# Designing a nanobody against ribosomal protein uS8

Our target was bacterial uS8, an RNA-binding protein of the small ribosomal subunit.

Target sequence: MSLQDPIADMLTRIRNGGRAEMSQVMIRSSKSCQGVAEVLKDEGYIEDYDVIDDGKQGLIRIKLRYTLAGDPVITELQRVSKPGCRIYRGADELPEVLGGLGVSIISTSKGIMSDKNCRKDNVGGEVICTVS

We began from this 124-residue nanobody: QVQLVESGGGSVQAGGSLRLSCAASGSISSIIIMAWFRQAPGKGREGVAVIYVGKYYADAVKGRFTISQDNAKNTLYLQMNSLKPEDTAMYYCAAAKKVKGIFRGKLDDLFDYWGQGTQVTVSS

Here is the predicted structure of the unmutated complex.
């Protein structure tokens, strides 16, 4: 629980949930965390997510995805931009994870997007995290 | 440790199809990325298709080639349709056990294990 960096908290809960072989994890809802979850779902790193009304701020329920062998699909999940050290990149400077096999998640004027969609739309932004 | 053996190559007329297979054996339980690469005469080795979290294709083969795998048989496939003379190359199966974070290396640097290759020749 940290109001200073809700995205870092989200990423930590996802990593810890995968290591503990949990079927799902609960994340405090916010627009930015929902955007990250949407990219993770679209890129296949999580099975699904939904938003649950808990009578307060709301929760994001993330259904974690595992290989047939039982290992987490997400092998690396790394925060890049931090409150004290923001990292911005133009569309042509976005990090390419694993030679294009992984994903950078970017906060842009058009919303939270994958690096692939950023390059397609020729838009840059704040590099939130990398996933592989 | 890990052995990769390709098969299914051969000669075919332009517009034809071939299906490549790559049988994986040995210490394969921790393999998480598999791929097909190709090398045409006088050119560098290039990635063709990768299977990881999703399936990824070189622009030159999108819509014509399909990568797939059968985990029960530990076999990787490449279905190649609408073949063109420029698809002529030695095709290699590759595999990797670990995933590294951000880096700027070539795609083939991610792969630890390589097969011997199978020749595909497409005549006009």
């Amino acid at each position: 629980m940290s109001l200073q960096d809700p995205i870092a908290d989200m990423l930590t809960r996802i990593r810890n949930g995968g290591r503990a072989e949990m079927s799902q994890v609960m994340i405090r809802s916010s627009k930015s965390c929902q955007g990250v979850a949407e990219v993770l779902k679209d890129e296949g790193y999580i099975e699904d997510y939904d938003v649950i009304d808990d009578g307060k701020q709301g929760l994001i329920r993330i259904k974690l995805r595992y290989t047939l062998a039982g290992d987490p699909v997400i092998t690396e999940l790394q925060r890049v931009s931090k409150p004290g050290c923001r990292i911005y990149r133009g569309a042509d400077e976005l990090p390419e994870v694993l030679g294009g096999l992984g994903v950078s998640i970017i906060s842009t004027s058009k919303g939270i997007m994958s690096d692939k969609n950023c390059r397609k739309d020729n838009v840059g932004g704040e590099v939130i995290c990398t996933v592989s | 440790q890990v052995q990769l053996v390709e098969s299914g190559g051969g000669s075919v007329q332009a517009g034809g199809s071939l299906r490549l297979s790559c049988a994986a054996s040995g210490s394969i339980s921790s393999i998480i990325i598999m791929a097909w690469f190709r090398q045409a005469p006088g050119k560098g080795r290039e990635g063709v298709a990768v299977i990881y979290v999703g399936k990824y294709y070189a622009d030159a083969v999108k819509g014509r080639f399909t990568i797939s795998q059968d985990n029960a048989k530990n076999t990787l496939y490449l279905q190649m349709n609408s073949l063109k003379p420029e698809d002529t190359a030695m095709y290699y199966c590759a595999a990797a056990k670990k995933v590294k974070g951000i880096f700027r290396g070539k795609l083939d640097d991610l792969f630890d294990y390589w097969g011997q290759g199978t020749q595909v020749t497409v005549s006009s």

The site on uS8 was built mostly from loops, including Gly44 and Tyr45, part of the stretch from Arg65 to Val73, and Leu98, Gly99 and Leu101. Strands supplied Thr75 and Ser132, and a helix supplied Glu43.

All the structures here were predicted, and every effect on binding was judged from those models rather than measured. Nanobody residues are numbered sequentially along the chain. Each variant was compared with the current lead, initially the starting design, which the modelling could not place reliably on the target.

## Leu107Lys

Let's begin in the binder's CDR3, where Leu107, with no established contacts, became lysine. Predicted binding was impaired. The variant had no reliable pose either, so we could not trace the loss to any interaction.

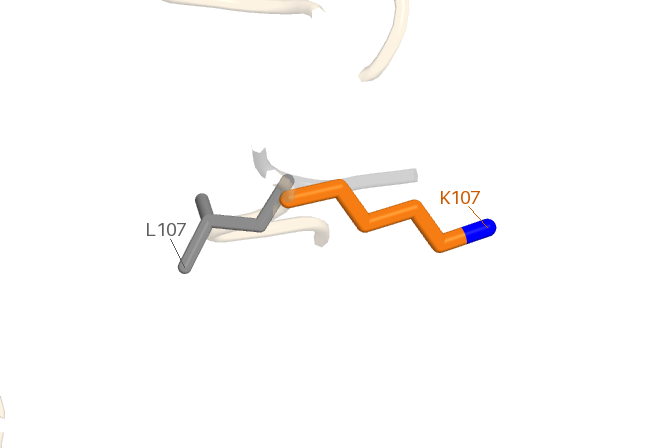
Leu107Lys, with the old binder overlaid on the new pose, the old side chain gray and the new one orange; target residues, blue in these close-ups, are too distant to appear. In every panel, a dashed line is a polar contact in that particular model; the description keeps to bonds found in a majority of the models.

## Leu110Phe

Nearby in CDR3, Leu110, also without known partners, became phenylalanine. The binding outlook was likely negative. This mutation kept the position hydrophobic while adding a rigid ring, but the complex remained too uncertain to show how it fitted.

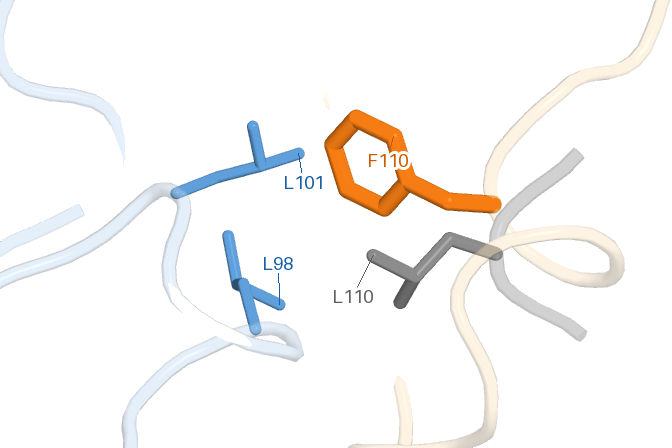
Leu110Phe beside target Leu98 and Leu101.

## Ile33Gln

In CDR1, Ile33, whose contacts were undefined, gave way to polar glutamine. Following this mutation, the binder was predicted to bind more weakly. No dependable arrangement emerged to tell us why.

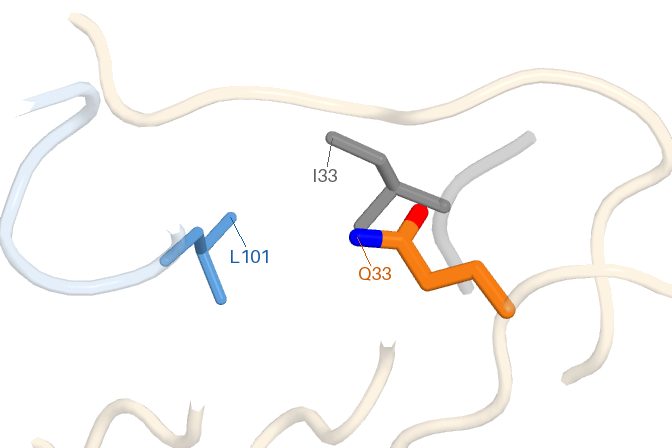
Ile33Gln with target Leu101.

## Leu107Arg

Back in CDR3, the still unplaced Leu107 became arginine. Modelled engagement of the target waned, and the pose stayed unresolved. Both positively charged replacements had fallen short, perhaps because this position suited a hydrophobic side chain.

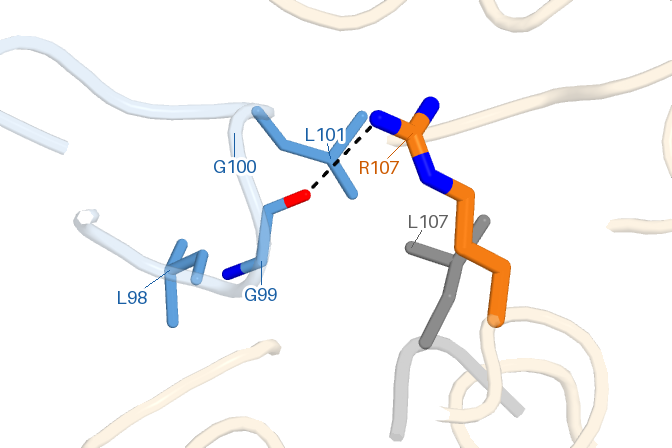
Leu107Arg near target Leu98, Gly99, Gly100 and Leu101.

## Val53Phe

In CDR2, Val53 had no assignable contacts and was enlarged to phenylalanine. The change decreased the binder's predicted affinity. The extra hydrophobic surface did not bring a well-defined complex.

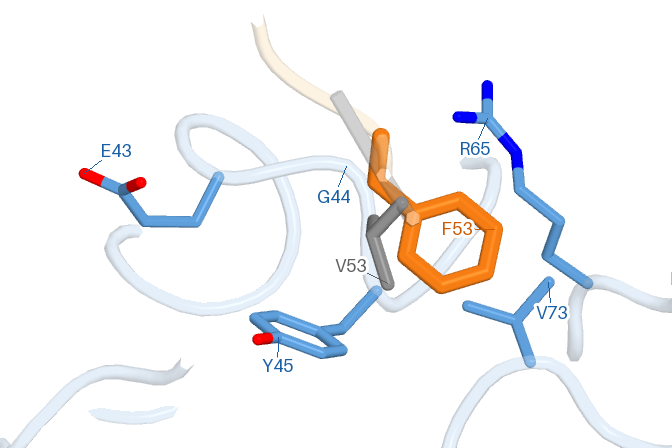
Val53Phe among target Glu43, Gly44, Tyr45, Arg65 and Val73.

## Tyr52Phe

Its CDR2 neighbor Tyr52, likewise without defined partners, lost its hydroxyl to become phenylalanine. Against the current lead, computed binding was judged worse. With neither pose trustworthy, the hydroxyl's role stayed unclear.

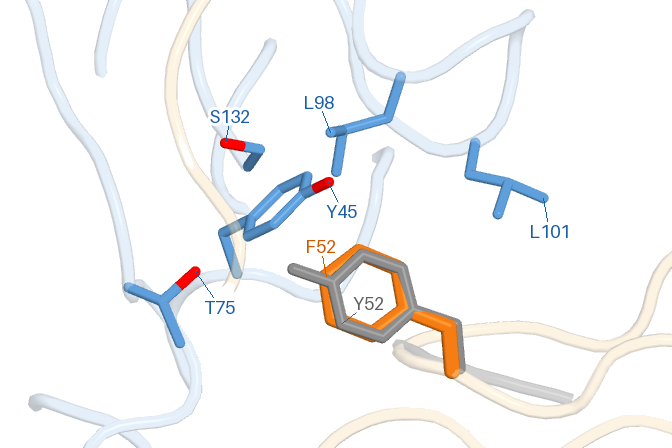
Tyr52Phe with target Tyr45, Thr75, Leu98, Leu101 and Ser132.

## Val53Trp

Next, the binder's Val53, its contacts still unknown, became tryptophan. Binding in the model suffered, and the placement remained uncertain. Two aromatics had now trailed valine, hinting that bulk was unwelcome here.

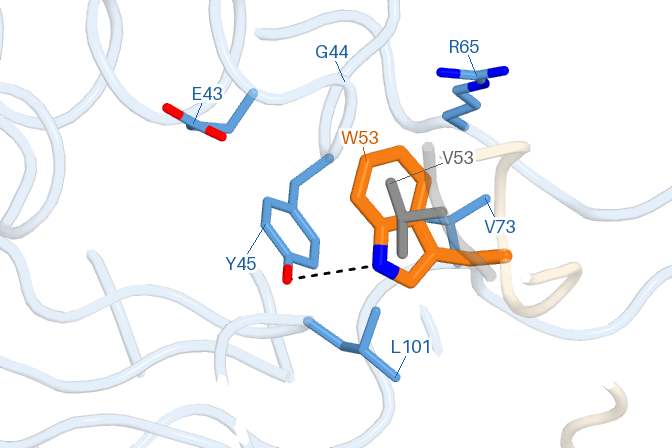
Val53Trp near target Glu43, Gly44, Tyr45, Arg65, Val73 and Leu101.

## Tyr52Asn

The binder's Tyr52, still without identifiable partners, became asparagine, which is polar but has no ring. The predicted effect on binding was unfavorable. Again there was no credible pose to interpret, and the starting design remained the current lead.

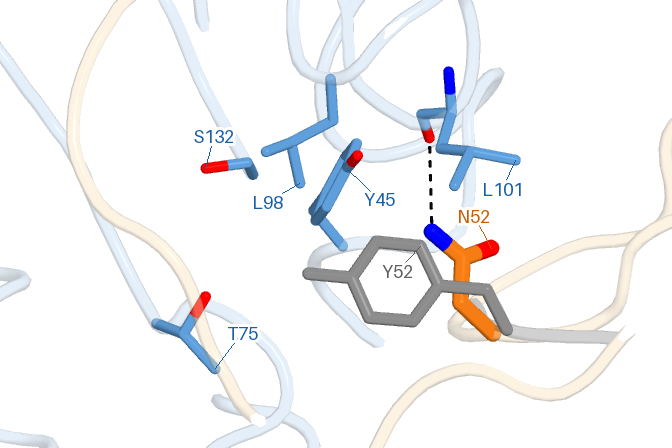
Tyr52Asn alongside target Tyr45, Thr75, Leu98, Leu101 and Ser132.

## Gly54Ile

Further along CDR2, Gly54, with no established contacts, became isoleucine. After this mutation, the nanobody was expected to bind more strongly, and the variant became the current lead.

Now we had a pose to read. Ile54 only brushed target Glu43 and Gly44, which seemed too little to explain the gain. Glycine is very flexible, so a branched residue may have helped by steadying the loop.

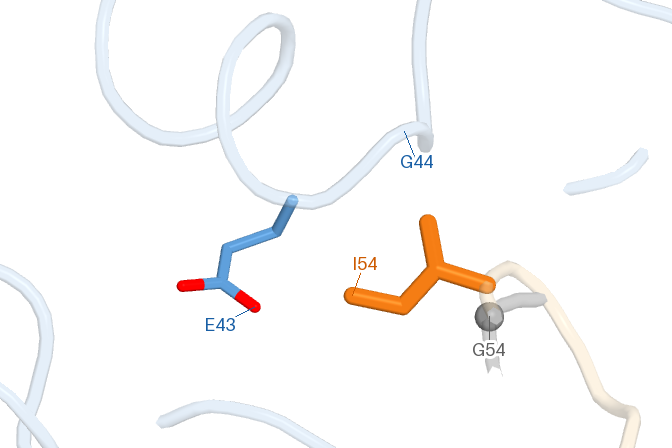
Gly54Ile next to target Glu43 and Gly44.

## Leu110Gly

With Ile54 carried forward, Leu110 in CDR3 rested against target Leu98. It was cut back to glycine. Predicted engagement waned sharply, and the defined pose disappeared. Removing the side chain probably cost a hydrophobic contact and loosened the loop. Since phenylalanine had also done worse earlier, leucine's particular shape may have mattered.

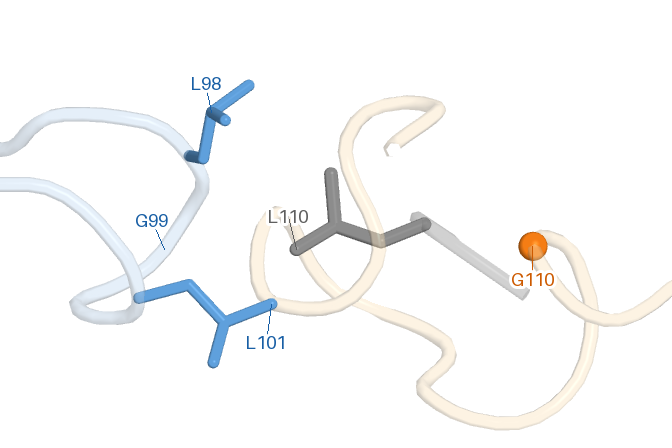
Leu110Gly with target Leu98, Gly99 and Leu101.

## Ile54Tyr

The binder's Ile54, lightly touching target Glu43 and Gly44, became tyrosine. This greatly decreased the expected affinity and left no reliable pose. Simply having a side chain was apparently not enough: isoleucine may have restrained the loop in a way that neither glycine nor a large aromatic could.

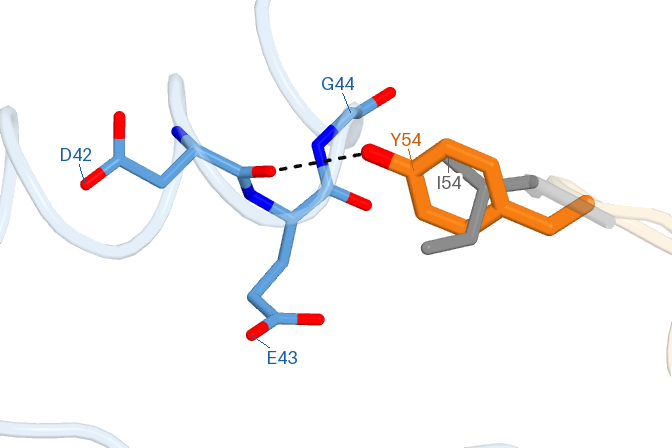
Ile54Tyr beside target Asp42, Glu43 and Gly44.

## Val50Met

At the base of CDR2, Val50 lay against target Leu101 and was changed to methionine. Its computed binding was judged far worse than the current lead's, and the binder could no longer be placed with confidence. Both residues are hydrophobic, so the likely problem was fitting a longer, more flexible chain where compact valine had sat.

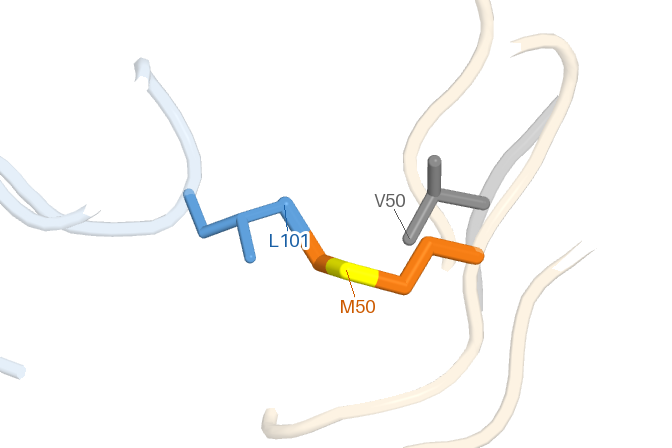
Val50Met with target Leu101.

## Tyr52Phe, with Ile54 present

In the current lead, the binder's Tyr52 nestled against target Leu98 and Leu101. Here it again became phenylalanine. Predicted binding was severely impaired, and the pose was lost. Phenylalanine keeps the ring, so those contacts did not explain the result. Together with the asparagine variant, it suggested that both ring and hydroxyl mattered, although no hydrogen bond from Tyr52 to the target was identified.

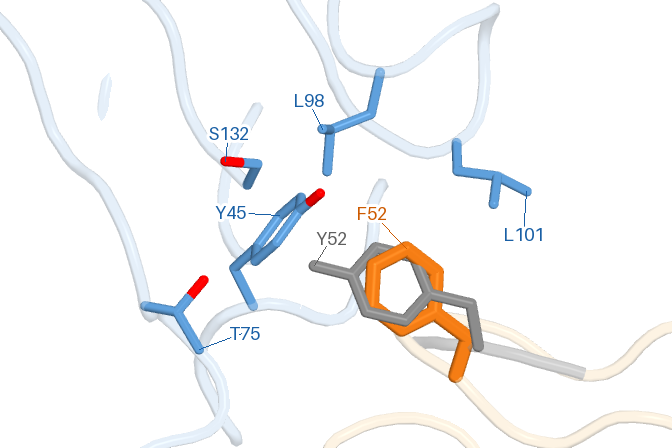
Tyr52Phe in the Ile54 binder, with target Tyr45, Thr75, Leu98, Leu101 and Ser132.

## Val99Pro

In CDR3, Val99, which leaned on target Leu98, became proline. The binding outlook was likely positive, and this variant became the current lead. Pro99 met the same leucine, so the gain involved no new partner. Proline restricts the backbone, and it may have held CDR3 in a shape suited to the site.

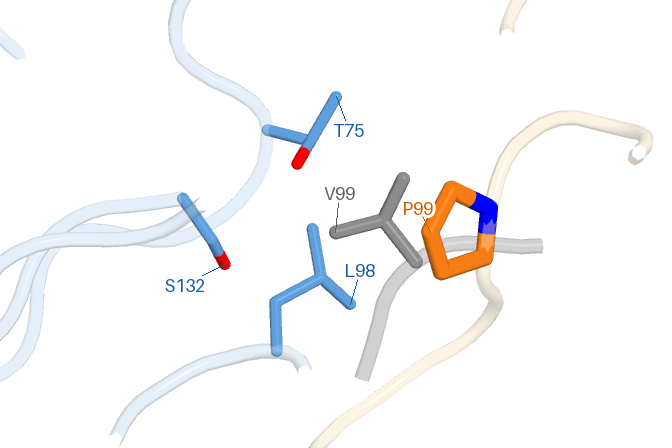
Val99Pro near target Thr75, Leu98 and Ser132.

## Ile32Arg

With Ile54 and Pro99 in place, Ile32 in CDR1 made no consistent contact with the target. It became arginine. The resulting binder was predicted to bind more strongly and took over as the current lead.

Arg32 grazed target Thr67, Pro72, Val73 and Thr75. Its length may have extended the edge of the interface, while its charge would suit exposure to water. Such faint contacts, with no salt bridge, made that explanation tentative.

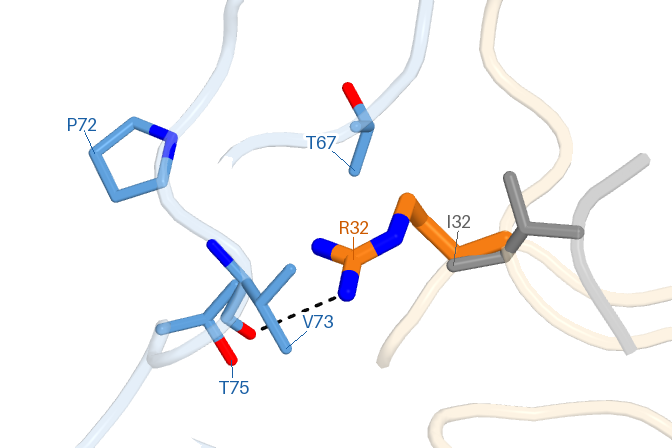
Ile32Arg with target Thr67, Pro72, Val73 and Thr75.

## Lys98Glu

The binder's Lys98, in CDR3, hydrogen-bonded to target Thr75 and lay against both that residue and Ser132. Glutamate reversed its charge. Modelled engagement fell steeply, and Glu98 kept no stable target contact. Glutamate is shorter and cannot donate a hydrogen bond as lysine does. It may also have been repelled by the target's nearby Glu76.

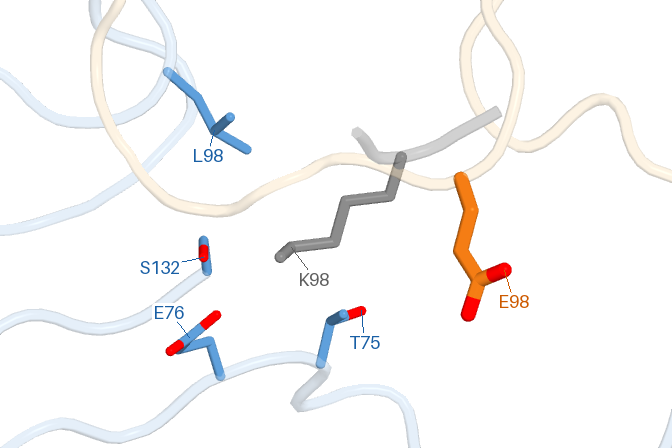
Lys98Glu among target Thr75, Glu76, Leu98 and Ser132.

## Ile33Val

In CDR1, Ile33 sat against target Leu101 and was shortened by one carbon to valine. The change lowered the predicted affinity. Val33 only just reached Leu101. Considering the earlier glutamine variant too, this position seemed to need both hydrophobic character and sufficient reach.

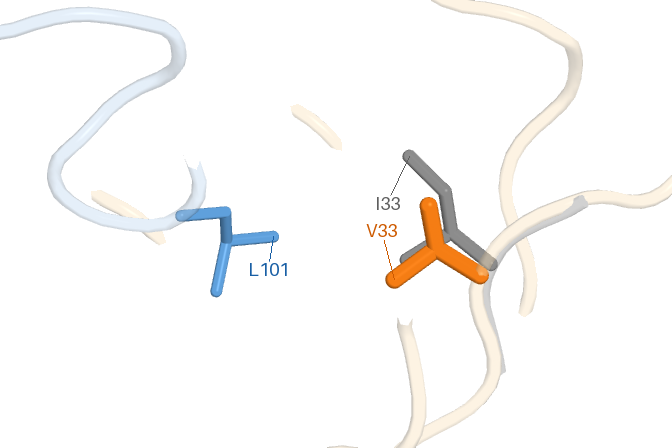
Ile33Val beside target Leu101.

## Val53Phe, with Arg32, Ile54 and Pro99 present

The binder's Val53 now fitted against target Gly44, Tyr45 and Val73, with a backbone hydrogen bond to Arg65. It was again changed to phenylalanine. Compared with the current lead, predicted binding was worse. Phe53 kept the three packing partners but lost the hydrogen bond. The ring may have pushed the backbone away, which would also fit the earlier aromatic variants.

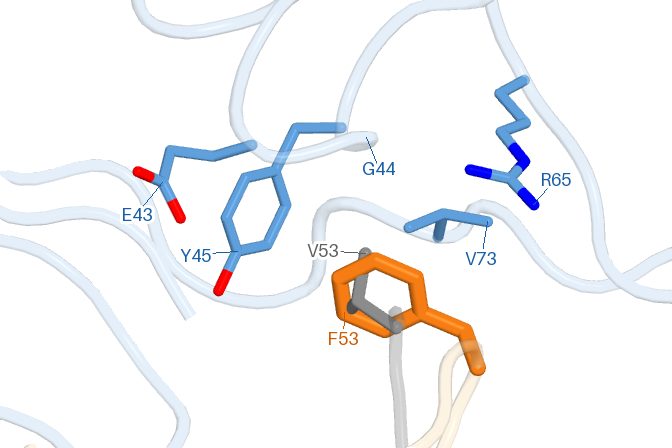
Val53Phe in the binder carrying Arg32, Ile54 and Pro99, with target Glu43, Gly44, Tyr45, Arg65 and Val73.

## The resulting design

The best design overall combined Gly54Ile, Val99Pro and Ile32Arg. Its predicted binding was far better than the starting design's, though confidence in the modelled interface was only moderate.

Final sequence: QVQLVESGGGSVQAGGSLRLSCAASGSISSIRIMAWFRQAPGKGREGVAVIYVIKYYADAVKGRFTISQDNAKNTLYLQMNSLKPEDTAMYYCAAAKKPKGIFRGKLDDLFDYWGQGTQVTVSS

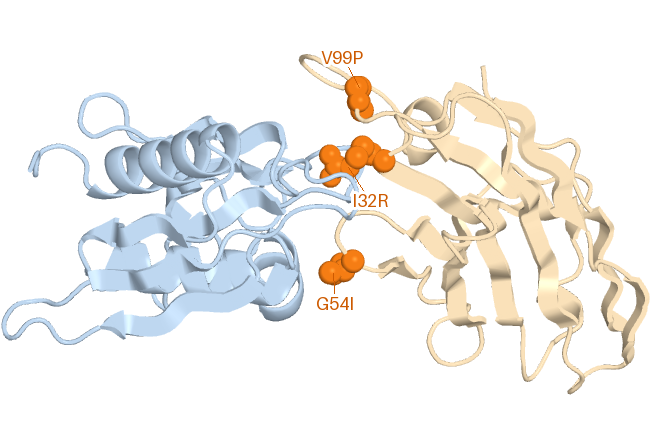
The whole final complex, with the target pale blue, the binder pale orange and the side chains changed from the start as orange spheres.

## What uS8 asks of a binder

So what did the predictions favor? Above all, they favored closely fitted hydrophobic cover for target Leu98 and Leu101. The binder's Ile33, Val50, Tyr56 and Leu107 met Leu101, Pro99 and Phe103 met Leu98, and Tyr52 and Leu110 met both. Tyr56 also hydrogen-bonded to the backbone of Leu101, though neither it nor Phe103 was varied.

Around that core, the models preferred a compact valine at binder position 53, facing target Gly44, Tyr45 and Val73, and a long, positively charged hydrogen-bond donor, lysine, at 98, facing target Thr75. They also favored isoleucine at 54 and proline at 99, plausibly for loop shape, and arginine at the rim at 32.

The predictions argued against aromatics at binder positions 53 and 54, a longer chain at 50, a shorter or polar one at 33, positive charge at 107 and negative charge at 98. They also discouraged trading Leu110 for glycine or phenylalanine, or giving up the ring or hydroxyl of Tyr52. The evidence was weakest for mutations tested only on the starting design, where no pose was reliable.